# Designing a minibinder against ribosomal RNA large subunit methyltransferase H

The target is ribosomal RNA large subunit methyltransferase H from Peptococcaceae.

Target sequence: MFEIKIIAAGKIRERYLQEGAAAYRQRLRAHARVDIVEVADEPCPQRLSEAEEENVRTREGKRLLGRVSGDDFVVLLDIEGREMDSSGFAHLLEELAERGKTRLVFIIGGSLGVADRVRRRADFRWSFSRLTFPHQLMRLALLEQLNRILVR

Starting binder: SDDEEELLEIYKKFIEEFEEEAEEFKDELDPEEADDSFAGIFYRIYLFFKEEYEEVKKKLKKKKQ

Structure prediction before any mutation:
Amino acid sequence: MFEIKIIAAGKIRERYLQEGAAAYRQRLRAHARVDIVEVADEPCPQRLSEAEEENVRTREGKRLLGRVSGDDFVVLLDIEGREMDSSGFAHLLEELAERGKTRLVFIIGGSLGVADRVRRRADFRWSFSRLTFPHQLMRLALLEQLNRILVR
Amino acid sequence: SDDEEELLEIYKKFIEEFEEEAEEFKDELDPEEADDSFAGIFYRIYLFFKEEYEEVKKKLKKKKQ
Repeated sequence: MFEIKIIAAGKIRERYLQEGAAAYRQRLRAHARVDIVEVADEPCPQRLSEAEEENVRTREGKRLLGRVSGDDFVVLLDIEGREMDSSGFAHLLEELAERGKTRLVFIIGGSLGVADRVRRRADFRWSFSRLTFPHQLMRLALLEQLNRILVR
Repeated sequence: SDDEEELLEIYKKFIEEFEEEAEEFKDELDPEEADDSFAGIFYRIYLFFKEEYEEVKKKLKKKKQ
């Protein structure tokens, strides 16, 4: 059985997103241990300089990585990562299980993405789509994919 | 109860808010294949909320018996 930690920058603010995430997680309960860890995001006014944006990404990245251990297999949800459908994801999980790698961490960055050090830590960078999901929907998208693969 | 009525309203708001977008994405889907694109994932999340709405609605009817 996988132990899955989803580490996300920021809290889900909309009630329907919160309830949807809880419902998905409830369905996963018999198939995997899924924990969602939310780290503080940074205030993000509409007019940030590039230097200010990188400072945000750096501070958020430190918080995200602070929840990762060396034994974790880290998947970063990254629009520039490798595209992989649910079949490919299922094969990745099978390979990890065969290697005894059952501690999984999924990282979801904040609205500005992540700092390079988060990308460098990732063992796999996964893109659901070249189109950008709103970052608050990314948790639901990940949970939906986990349900497709694990709650058969 | 008040909790179940609140959940119905929460799910109903999502369904109403995103129905138009979901119908647009439905037209992009291939009914013969699973679709793991943004449109496919979003549409399945939308359907999930509709399913949850119906489940809560059933629970509310049973409590009134």

All structures and binding changes here are computed predictions, not laboratory measurements.

## The two binder helices

Step 1. Binder E52, in helix 2, lies against target A23 and forms a salt bridge with target R27. What effect does E52L have on affinity?

Prediction: Affinity increases. L52 stays on A23, while binder E55 takes over the bridge to R27. Leucine probably suits the nonpolar alanine better. This variant becomes the running best.

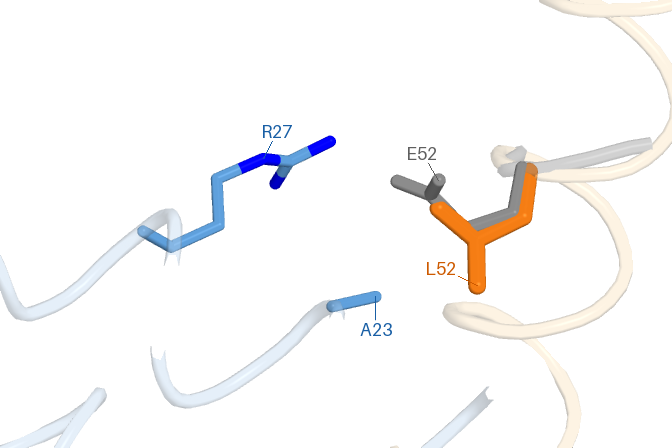
E52L beside target A23 and R27, with the old side chain gray, the new one orange and target residues blue. Here and below, any dashes link polar atoms that lie close in one sampled model; the description keeps to bonds found in a majority of the models.

Step 2. In helix 2, F38 touches target L131 and F133, and I45 touches target L140 and E144. How is binding affected by F38Y with I45L?

Prediction: Very negatively. Both positions keep their partners and L45 adds target Y24, so the contacts do not explain the drop.

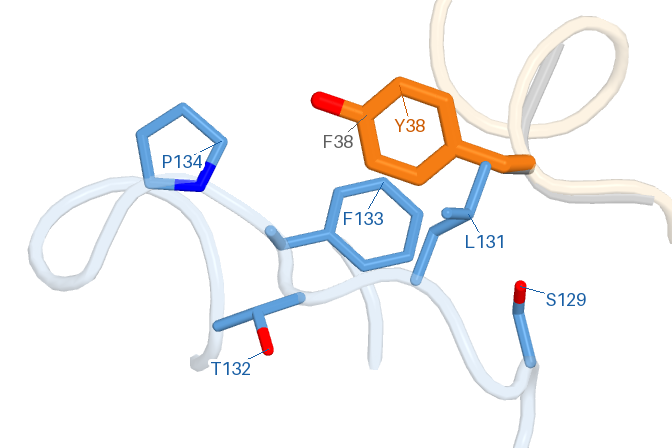
F38Y with target S129 and L131 to P134.

Step 3. I10, in helix 1, rests on target R15, Y16 and E19. Is binding preserved in the I10Y variant?

Prediction: No, it is reduced. Y10 retains only Y16, although binder D3 gains a salt bridge to R15. The larger ring may fit poorly in this version of the binder.

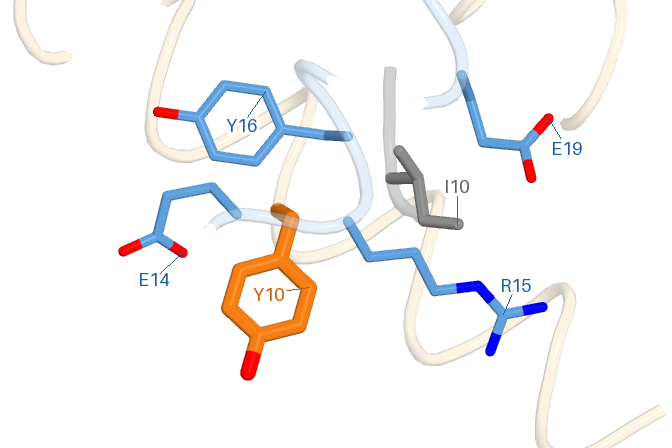
I10Y with target E14, R15, Y16 and E19.

Step 4. Along helix 2, F38 meets target L131 and F133, F48 covers target A23, Y24 and R27, and E51 pairs with R27. What do F38Y, F48E and E51S together do to affinity?

Prediction: Affinity decreases sharply, and the binder cannot be placed reliably. Losing both a packing ring and a salt bridge could matter, but no mutation is isolated.

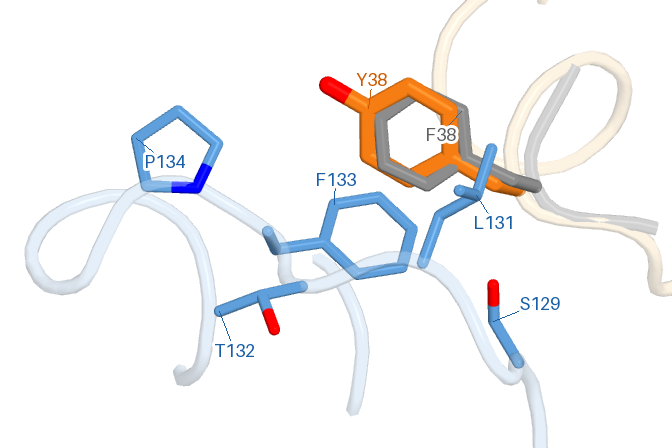
The F38Y site with target S129 and L131 to P134.

## The binder loop

Step 5. Loop residue D36 hydrogen-bonds to target S86 and pairs with target R148, but sits against the like charge of target D85. How is binding affected by D36N?

Prediction: Positively. N36 hydrogen-bonds to the target's M84 backbone and touches D85, F128 and Q145, while binder D35 takes over the bonds to S86. A neutral amide probably sits more comfortably against D85, though D35 now lies near that charge. D36N joins the running best.

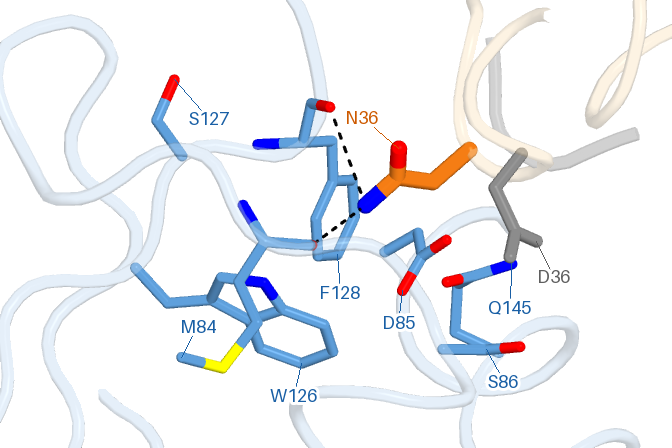
D36N with target M84 to S86, W126 to F128, and Q145.

Step 6. I10 touches target R15 and Y16, N36 bonds to the backbone of target M84, and F38 meets target F133 and P134. Is binding preserved with I10W, N36E and F38M?

Prediction: No, it is greatly reduced. W10 keeps only Y16, and M38 lies on target F128, S129 and F133. E36 loses the M84 bond and puts a negative charge against target D85, one plausible cause among the three changes.

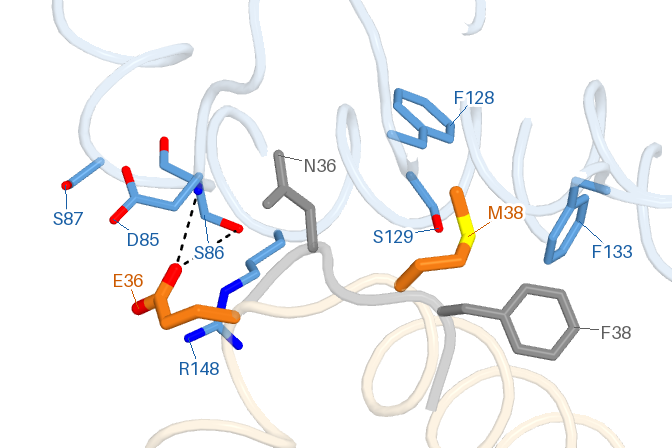
N36E and F38M, with the old binder overlaid on the new pose, near target D85, S86, F128 and F133.

## Around target Y16

Step 7. K13, in helix 1, has no lasting target contact, while F49, in helix 2, sits on target Y16, G20 and L140. What effect do K13E and F49Y have on affinity?

Prediction: Affinity increases. Y49 keeps those partners and hydrogen-bonds to the backbone of Y16 and G20. E13 reaches Y16, despite a like charge at target E14. The hydroxyl's bonds may help, but the credit cannot be divided. Both mutations are kept.

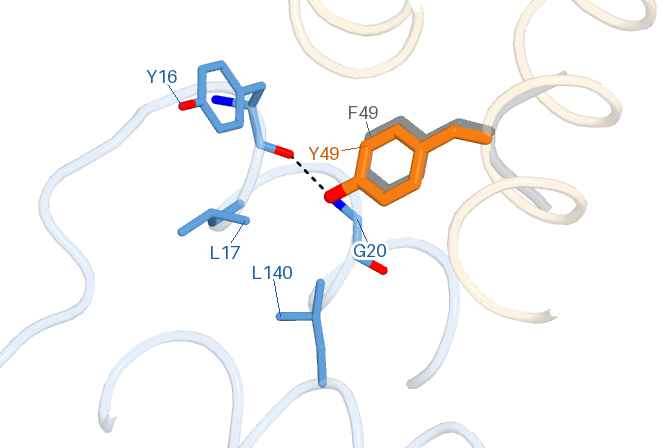
F49Y with target Y16, L17, G20 and L140.

Step 8. E17, in helix 1, grazes target Y16, and I45 contacts target Y24, L140 and E144. How is binding affected by E17A with I45L?

Prediction: Negatively. A17 loses touch with the target, while L45 keeps all three partners. I45L also features in step 2, hinting that isoleucine's branching fits better, though neither step tests it alone.

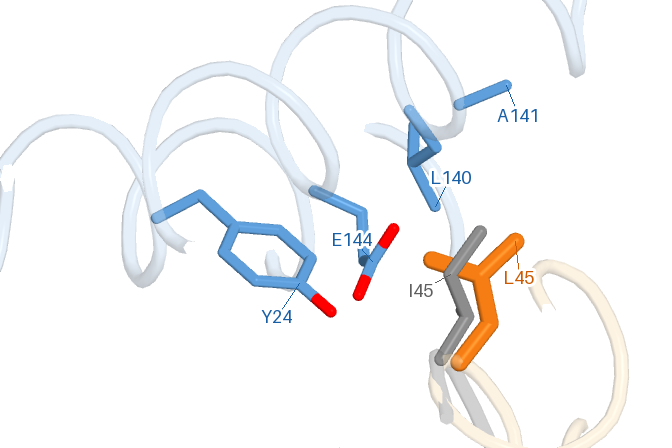
I45L with target Y24, L140, A141 and E144.

Step 9. In helix 1, I10 lies on target R15, Y16 and E19, E17 brushes Y16, and F25 makes no steady contact. Is binding preserved with I10Y, E17K and F25A?

Prediction: Preserved and improved. Y10 holds all three partners, K17 settles against Y16, and A25 stays out of contact. The contrast with step 3 suggests that tyrosine's fit depends on its neighbors, or that the other mutations outweigh its cost. All three are carried forward.

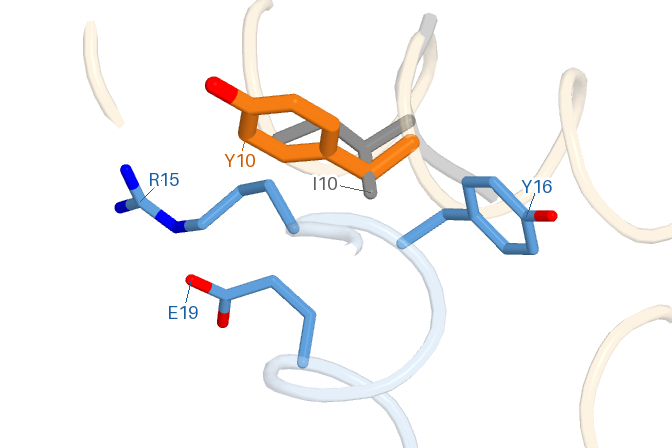
I10Y with target R15, Y16 and E19.

## Polar contacts and their neighbors

Step 10. Loop residue D35 hydrogen-bonds to target S86 and pairs with target R148. In helix 2, F38 touches target F133 and E55 pairs with target R27. What do D35K, F38M and E55W do to affinity?

Prediction: Affinity decreases. M38 meets target L131, T132 and F133, but K35 and W55 make no lasting contact. Removing two acidic partners of target arginines is a likely cost.

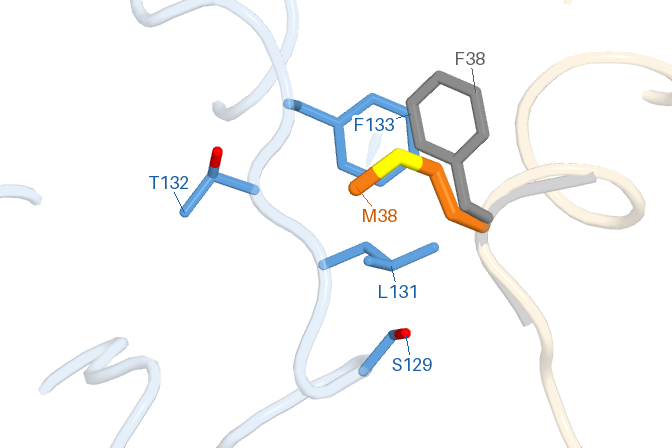
F38M with target S129, L131, T132 and F133.

Step 11. R44, in helix 2, forms a salt bridge with target E144 and lies against target R148, while L52 touches target A23. How is binding affected by R44K with L52I?

Prediction: Negatively. I52 still meets A23, and K44 stays near both partners but loses the bridge. Lysine may lack the reach of arginine's broad charged tip.

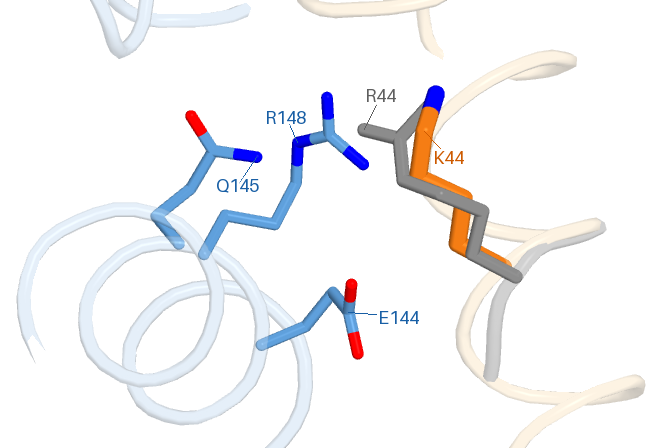
R44K with target E144, Q145 and R148.

Step 12. Y11, in helix 1, touches target E19, and I45 sits among target Y24, L140 and E144. Is binding preserved with Y11F and I45Y?

Prediction: No, it is greatly reduced, and no dependable binding arrangement emerges. Tyrosine may be too bulky at 45, though Y11F could contribute.

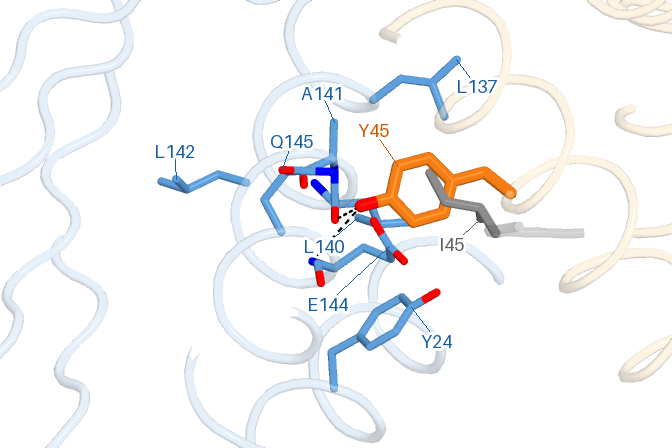
The I45Y site with nearby target residues, including Y24, L140, A141 and E144.

Step 13. Y10 contacts target R15, Y16 and E19, D35 engages target S86 and R148, and Y49 bonds to the backbone of target Y16 and G20. What effect do Y10I, D35E and Y49F have on affinity?

Prediction: Affinity decreases. I10 keeps its partners. E35 keeps the R148 bridge and one S86 bond but loses the bond to that residue's backbone. F49 still packs but makes no hydrogen bonds. These lost backbone bonds may account for the decline.

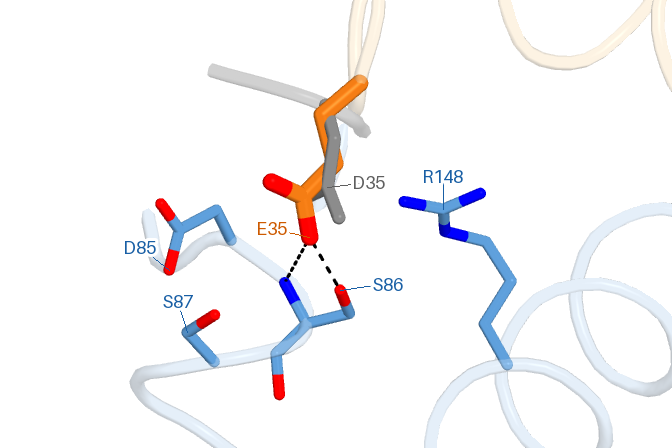
D35E with target D85, S86, S87 and R148.

## The aromatic residues of helix 2

Step 14. F48 spans target A23, Y24 and R27. How is binding affected by F48Q?

Prediction: Negatively. Q48 touches Y24 and hydrogen-bonds to R27, but leaves A23, and binder E51 and E55 both lose their bridges to R27. The ring may hold that arginine in place as well as covering nonpolar surface.

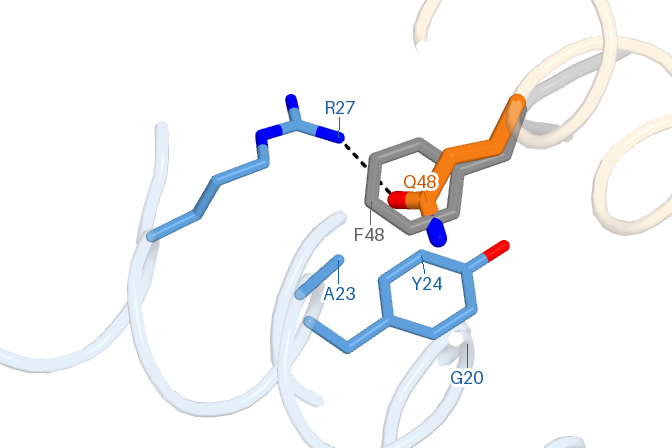
F48Q with target G20, A23, Y24 and R27.

Step 15. F38 rests on target F133. Is binding preserved in the F38K variant?

Prediction: Yes, essentially preserved. K38 touches target L131 and F133 and hydrogen-bonds to the backbone of target T132, perhaps making up for the lost ring. The running best retains F38.

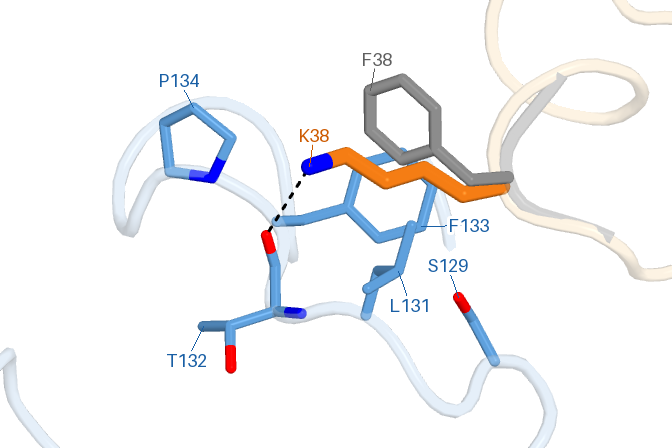
F38K with target S129 and L131 to P134.

Step 16. F42 only skims target L137. What does F42L do to affinity?

Prediction: There is no discernible effect. L42 has no steady contact, suggesting that the ring contributes little to the interface. The running best is unchanged.

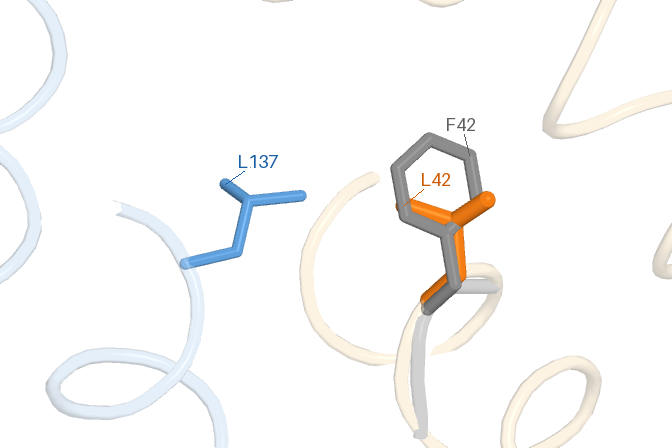
F42L with target L137.

Step 17. Y49 lies against target Y16 and G20 and hydrogen-bonds to their backbone. How is binding affected by Y49A?

Prediction: Very negatively. A49 no longer reaches the target. Binder F14 picks up target G20 and L140, but apparently cannot replace the ring and its bonds.

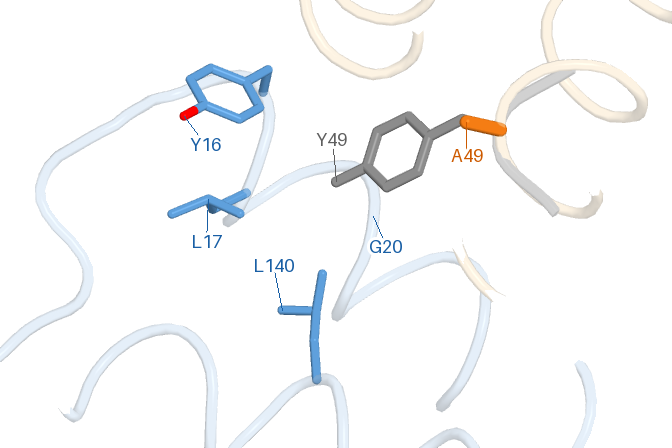
Y49A with target Y16, L17, G20 and L140.

## What the target wants

The best design overall comes from step 9 and carries I10Y, K13E, E17K, F25A, D36N, F49Y and E52L. Its interface is modelled with confidence, and it is predicted to bind far better than the start.

Final binder: SDDEEELLEYYKEFIEKFEEEAEEAKDELDPEEADNSFAGIFYRIYLFYKELYEEVKKKLKKKKQ

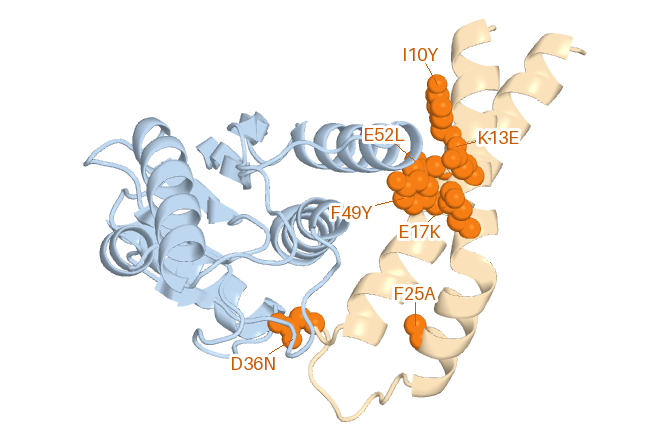
The final complex, with the target pale blue, the binder pale orange and the side chains changed from the start as orange spheres.

The predictions favor two aromatic anchors in binder helix 2: tyrosine at 49 against target Y16 and G20, and phenylalanine at 48 across target A23, Y24 and R27. Leucine at 52 suits target A23. Isoleucines at 41 and 45 cover the surface from target F128 to Q145, although 41 is never varied and 45 changes only alongside other mutations. Helix 1 surrounds target Y16, with tyrosine at 10 favored only in combination.

Among polar contacts, the predictions favor neutral asparagine at binder 36 beside target D85, aspartate at 35 for target S86 and R148, arginine at 44 for target E144, and glutamates at 51 and 55 for target R27. Only the asparagine is tested alone. Binder position 38 tolerates lysine, and 42 tolerates leucine.

The clearest changes to avoid are removing the ring at binder 48 or 49 and placing an acid at 36. Combined mutations also argue, less firmly, against tyrosine at 38, leucine or tyrosine at 45, and breaking the salt bridges.